Design review of a nanobody against a bacterial SCP orthologue domain-containing protein

The target is a bacterial SCP orthologue domain-containing protein: MTDPLDAWLDGGAAPPRSVIKEAVKESLAALAETAPGHSVEVRVVPYAAIQCIEGPRHTRGTPPNTVECDARTWLGLATGRLNWTDAVRSGTVSASGSRAAEVADHLPLR

The starting nanobody, numbered sequentially along its chain: QVQLQESGGGLVQPGGSLRLSCAASGFTISDNDMYWVRQAPEKGLEWVSTIKDGNGSPYYADSVKGRFTVSRDNAKNTLYLQMNSLKPEDAAQYYCAKMGDDYDDDFYMYRGQGTQVTVSS

All structures and binding effects described here are computed, not measured.

1. Next to the parent, here the starting nanobody, the D101R variant is predicted to bind the target about equally well. Asp101 in CDR3 has no lasting contact with the target, so reversing its charge removes no evident interaction. The variant cannot be placed reliably on the target, which leaves the arginine's role unknown. The mutation is not kept.

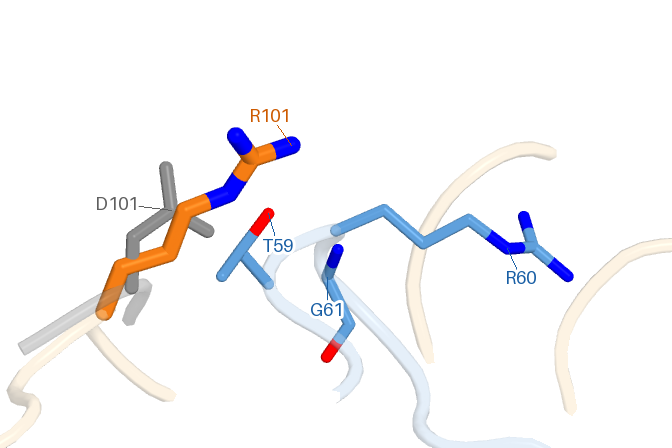
Position 101 in D101R is shown with target Thr59, Arg60 and Gly61, with the old side chain in gray, the new one in orange and target residues in blue. Here and below, any dashes link polar atoms that lie close in one sampled model; the text goes by what most predictions agree on, which may be fewer bonds.

2. For the T50H variant, predicted binding is weaker than that of the parent. Thr50 in CDR2 hydrogen-bonds to Glu68, on a target strand, and rests against it. The histidine variant yields no dependable structure, but a bulky ring plausibly fits poorly where a small hydroxyl side chain meets the carboxylate. Thr50 stays.

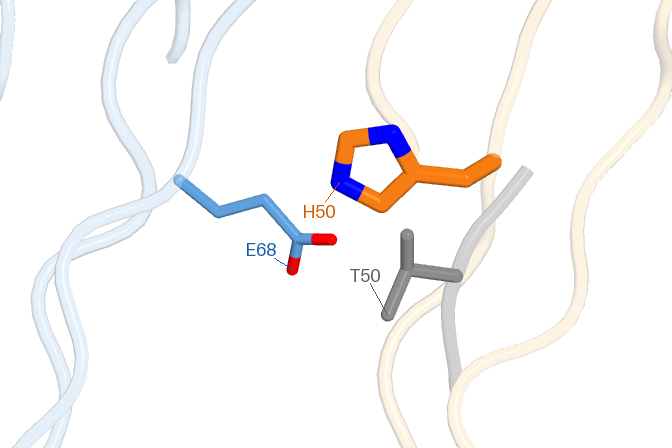
The T50H mutation is shown with target Glu68.

3. With D33N, the nanobody is expected to bind the target more loosely than the parent does. Asp33 in CDR1 forms a salt bridge with target Arg43 and meets target Thr62 through packing and a backbone hydrogen bond. The variant's contacts are uncertain. Since asparagine keeps roughly the shape of aspartate without its charge, loss of the salt bridge is the likely cause. Asp33 is retained.

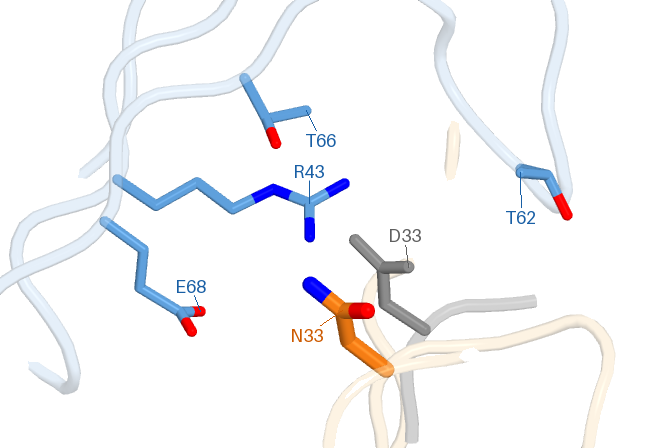
The D33N mutation is shown with target Arg43, Thr62, Thr66 and Glu68.

4. Introduced into the parent, Y35R produces a predicted loss in binding. Tyr35 in CDR1 hydrogen-bonds to target Arg43 and Glu68 and lies against target Val45 and Glu68. Arginine could in principle pair with the glutamate, but it gives up the aromatic ring and may be repelled by Arg43. No trustworthy model of the variant is available to check this, and Tyr35 stays.

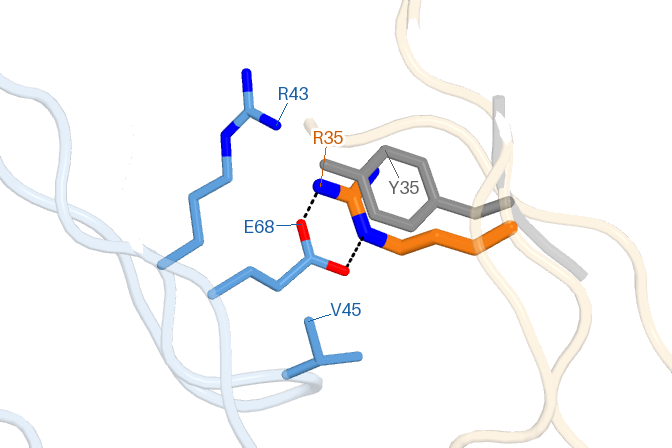
The Y35R mutation is shown with target Arg43, Val45 and Glu68.

5. Following Y108L, the complex is predicted to be more stable. Tyr108 in CDR3 has no consistent partner, whereas leucine settles against Pro46 in a target loop, a good nonpolar match. Elsewhere, binder Tyr103 gains packing with target Ala49 and binder Asp105 gains a salt bridge to target Lys25, while binder Asp33 loses its packing with target Thr62. The benefit may therefore come partly from a better seating of CDR3 as a whole. This variant becomes the parent.

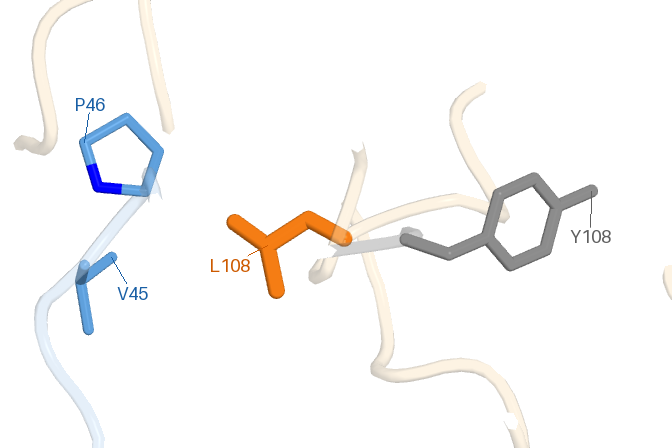
The Y108L mutation is shown with target Val45 and Pro46, with the old binder laid onto the new pose.

6. In the D101R variant of this new parent, computed binding is preserved. Neither aspartate nor arginine at binder position 101 engages the target steadily. A close approach of like charges between binder Asp33 and target Glu68 disappears, with no evident benefit. The parent is unchanged.

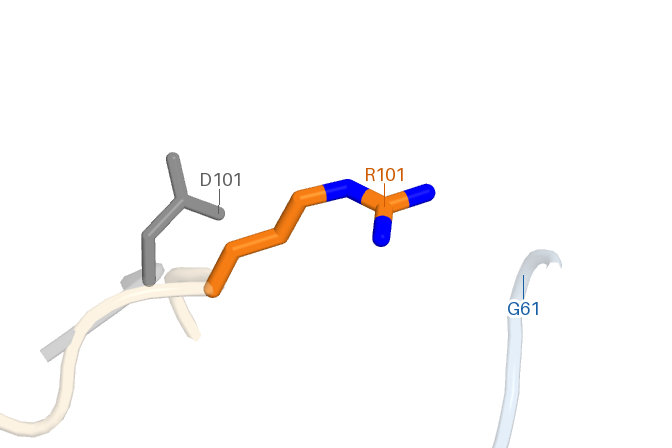
The D101R mutation is shown with target Gly61.

7. Next to the parent, the L108V variant is predicted to bind far worse. Leu108 sits against target Pro46, and valine, although also nonpolar, is shorter and branches closer to the backbone. It may fail to reach the proline or may alter the shape of CDR3, but the variant's binding geometry is too uncertain to tell. Leu108 stays.

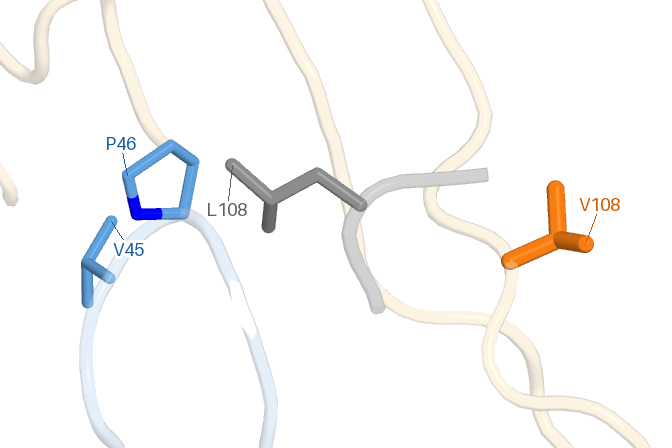
The L108V mutation is shown with target Val45 and Pro46, with the variant laid onto the parent's pose.

8. For the D53A variant, modelled binding is on par with that of the parent. Asp53 in CDR2 touches and hydrogen-bonds to Thr62 in a target loop, and alanine keeps neither interaction. These contacts seem to be worth little, perhaps because water satisfies both polar groups about as well. The mutation is not carried forward.

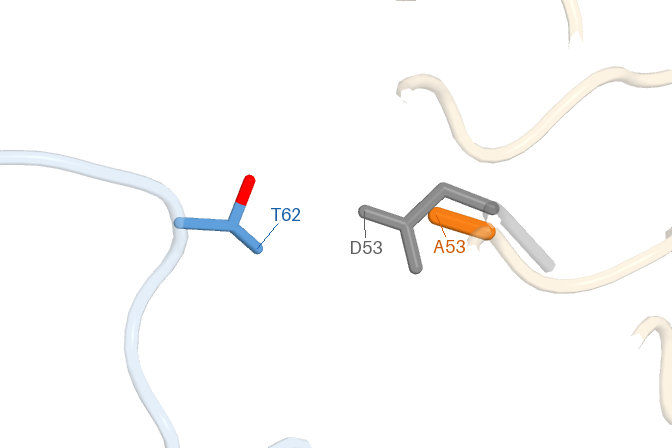
The D53A mutation is shown with target Thr62.

9. With K52R+D105S, the nanobody is expected to bind much as the parent does. In CDR2, Arg52 keeps the hydrogen bond that Lys52 makes to target Thr66 and adds one to target Ser94, but remains near the like charge of target Arg43. In CDR3, Asp105 packs against target Lys21 and pairs with Lys25, both helix residues, whereas Ser105 only grazes target Tyr47. A gain and a loss may cancel, or both may be small. Neither mutation is kept.

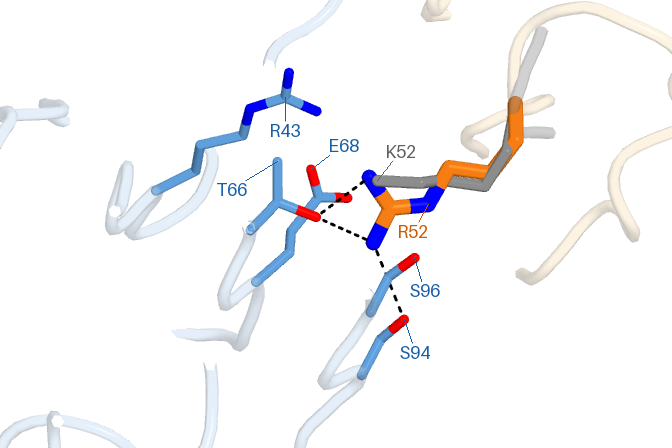
The K52R mutation is shown with target Arg43, Thr66, Glu68, Ser94 and Ser96.

10. Introduced into the parent, N55D+D105Y produces a loss in predicted binding. Asn55 in CDR2 has no steady partner, and its replacement adds a negative charge. Tyrosine at binder position 105 replaces the acid beside target Lys21 and Lys25 with a large neutral ring. The variant has no reliable placement, and the loss cannot be assigned to either mutation alone. Both are dropped.

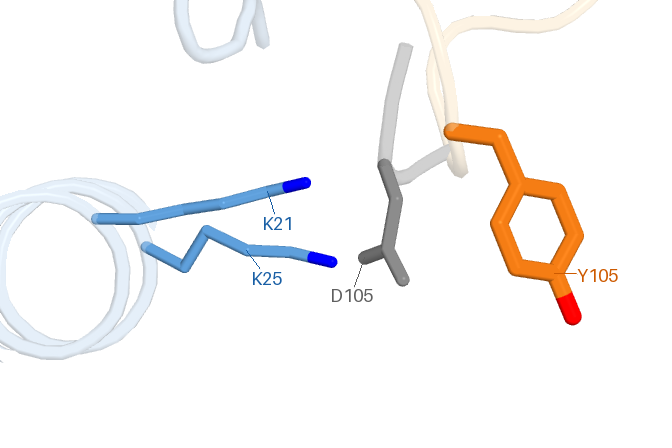
The D105Y mutation is shown with target Lys21 and Lys25.

11. Following K52R alone, the modelled complex is about as stable as the parent's. Arginine again keeps the hydrogen bond to target Thr66 and stays close to target Arg43, now adding bonds to both the side chain and backbone of target Ser94. These bring no net gain, so Lys52 stays. Comparison with variant 9 suggests that D105S also costs little, despite removing a salt bridge.

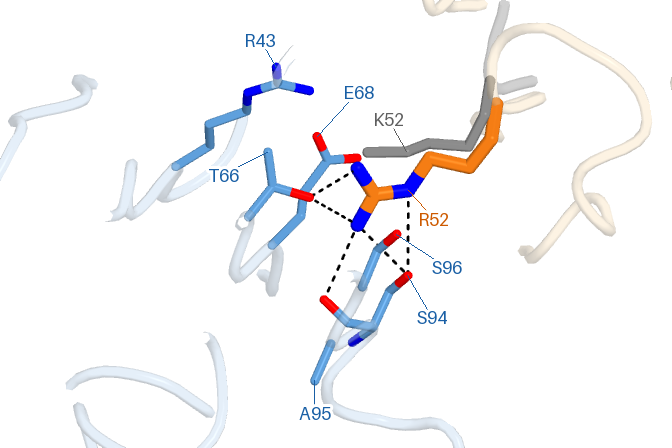
The K52R mutation is shown with target Arg43, Thr66, Glu68, Ser94, Ala95 and Ser96.

12. In the D53H+Y59M variant, predicted binding is greatly enhanced. In CDR2, His53 still rests against target Thr62 but lacks the aspartate's hydrogen bond, while Met59 extends the tyrosine's packing with target Ser94 to Glu68 as well. Framework Trp47 takes over from binder Leu45 against target Pro46, and binder Asp33 no longer lies close to the like charge of target Glu68. Flexible methionine may fit the strand surface better, and removing an acid may ease repulsion, but the effects are not separated. Both mutations enter the parent.

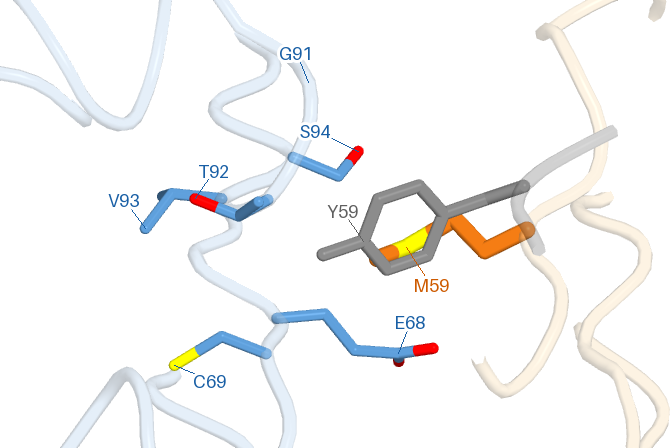
The Y59M mutation is shown with target Glu68, Cys69 and Gly91 through Ser94.

13. Next to this parent, the K52T variant is predicted to bind far worse. Lys52 hydrogen-bonds to Thr66 on a target strand, while the shorter threonine holds no lasting contact. New packing of binder Asp33 with target Arg43, and of binder Met99 and Tyr103 with target Arg60, does not compensate. Since arginine is tolerated in the earlier parent, the position probably needs a long, positively charged hydrogen-bond donor. Lys52 is retained.

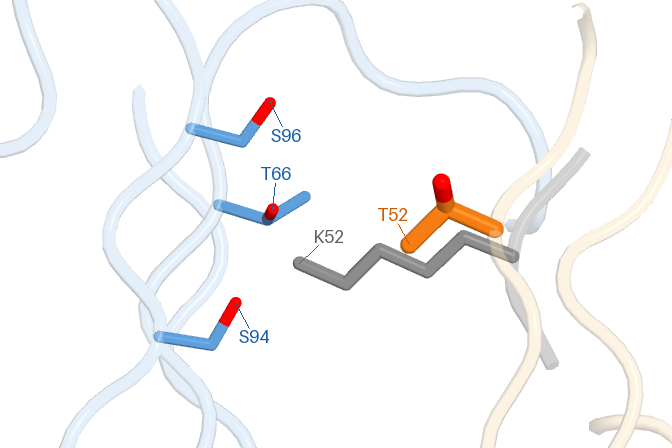
The K52T mutation is shown with target Thr66, Ser94 and Ser96.

14. For the H53S+M99L variant, computed binding is on par with that of the parent. Serine gives up the contact of His53 with target Thr62. In CDR3, Met99 lies against target Glu41 and Arg43, and leucine keeps Arg43 while exchanging Glu41 for target Arg60. As with D53A, the Thr62 contact looks dispensable, although here the two mutations could offset each other. Neither is kept.

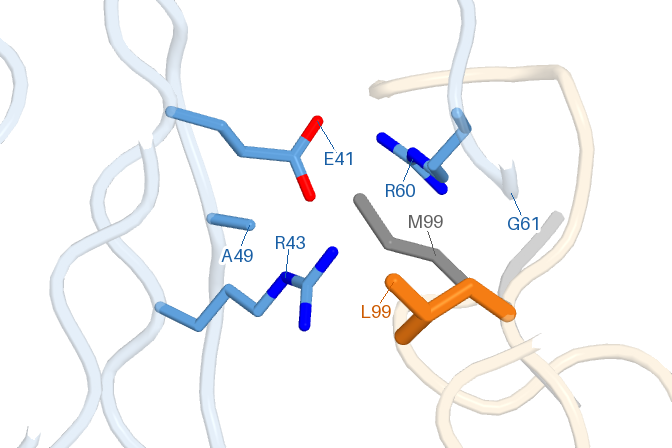
The M99L mutation is shown with target Glu41, Arg43, Ala49, Arg60 and Gly61.

15. With D101R, the nanobody is now expected to bind more tightly than the parent does. Neither Asp101 nor Arg101 holds a steady contact with the target, so the contacts do not explain the gain. The same mutation is neutral in variants 1 and 6, which suggests that its effect depends on the rest of the binder, perhaps through overall charge or CDR3 conformation. This variant becomes the parent.

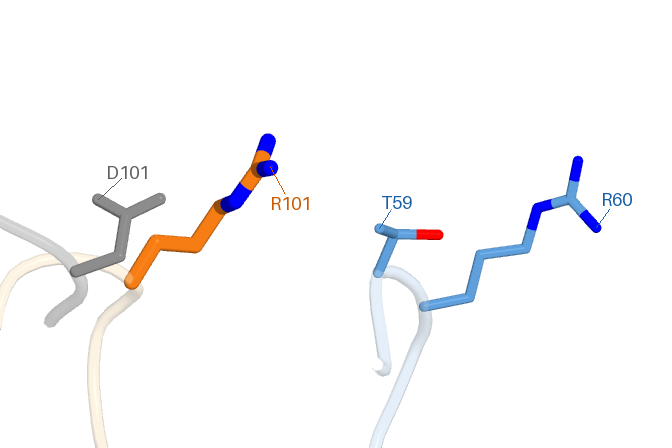
The D101R mutation is shown with target Thr59 and Arg60.

16. Introduced into the parent, M109F produces no net change in predicted binding. Neither methionine nor phenylalanine at this CDR3 position makes lasting contact with the target, so the ring presumably has nothing to add to the interface. Met109 stays.

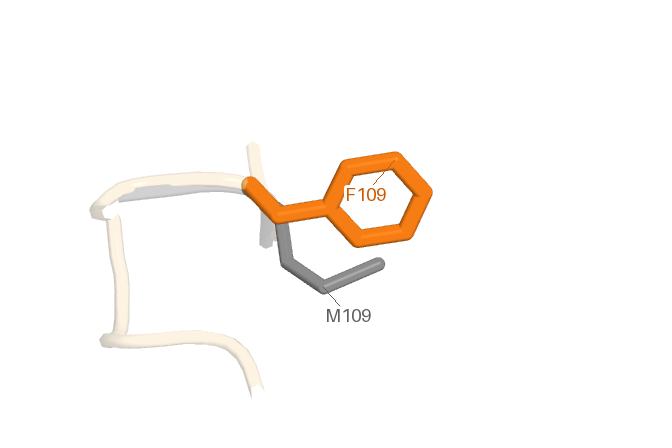
The M109F mutation is shown, with no target residue close enough to be drawn.

17. Following Y35N+Y103K, the complex is predicted to be far less stable. In the parent, Tyr35 engages target Arg43, Val45 and Glu68, while Tyr103 hydrogen-bonds to target Glu41 and packs against it and Ala49. Asparagine is probably too short to stand in for the first tyrosine, and lysine, though it could pair with Glu41, lacks the flat surface of the second. The variant gives no dependable structure, and either mutation or both could be responsible. Neither is carried forward.

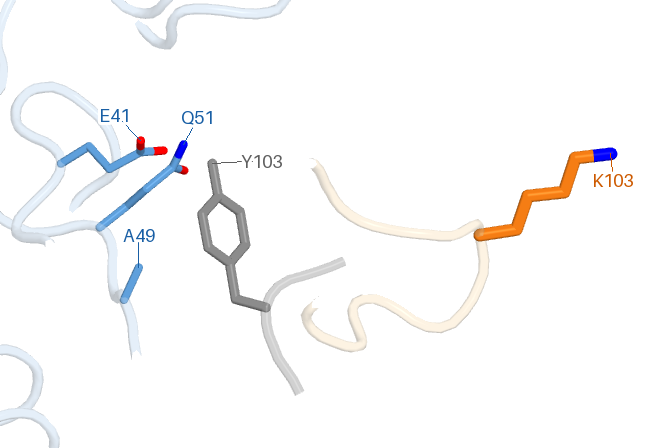
The Y103K mutation is shown with target Glu41, Ala49 and Gln51, with the variant laid onto the parent's pose.

The best design overall is variant 15, which carries D53H+Y59M+D101R+Y108L. It is predicted to bind far better than the starting nanobody, and its interface is modelled with moderate confidence.

Its sequence is: QVQLQESGGGLVQPGGSLRLSCAASGFTISDNDMYWVRQAPEKGLEWVSTIKHGNGSPMYADSVKGRFTVSRDNAKNTLYLQMNSLKPEDAAQYYCAKMGRDYDDDFLMYRGQGTQVTVSS

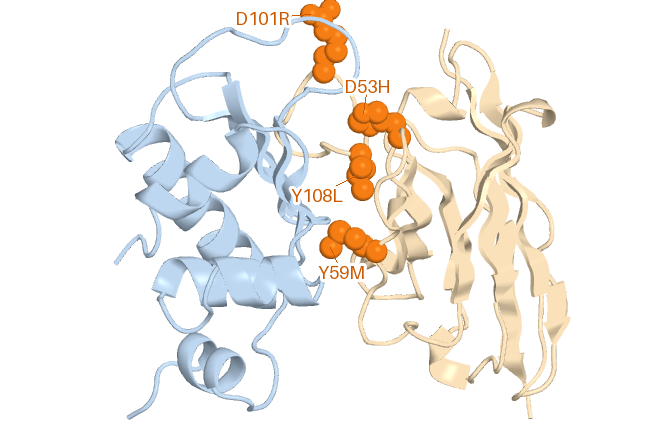
The whole final complex is shown with the target in pale blue, the binder in pale orange and the side chains of D53H+Y59M+D101R+Y108L as orange spheres.

The predictions favor a binder that meets the target's strands with well-matched polar side chains. That means an acid at binder position 33 for target Arg43, a tyrosine at 35 spanning target Arg43 and Glu68, a small hydroxyl side chain at 50 for Glu68, and lysine or arginine at 52 to reach target Thr66. Histidine at 53 and methionine at 59 are favored as a pair, although position 53 appears tolerant of small residues.

Around target Val45 to Ala49, the models favor nonpolar and aromatic surfaces. Binder Trp47 and Phe107 cover this stretch, though neither is tested by mutation, and binder Tyr103 links it to target Glu41. At binder position 108, leucine is preferred to tyrosine and valine, even though its contact with target Pro46 is not among those in the final model. Arginine at binder position 101 helps only in the parent that already carries the other three mutations.

The predictions argue against neutralizing binder Asp33, putting histidine at 50 or arginine at 35, and shortening Lys52 or Leu108 to a beta-branched residue. They also disfavor the pairs Y35N+Y103K and N55D+D105Y. Extra polar contacts are not in themselves a sign of better predicted binding: the added hydrogen bonds to target Ser94 bring no gain, and the salt bridge to target Lys25 appears expendable.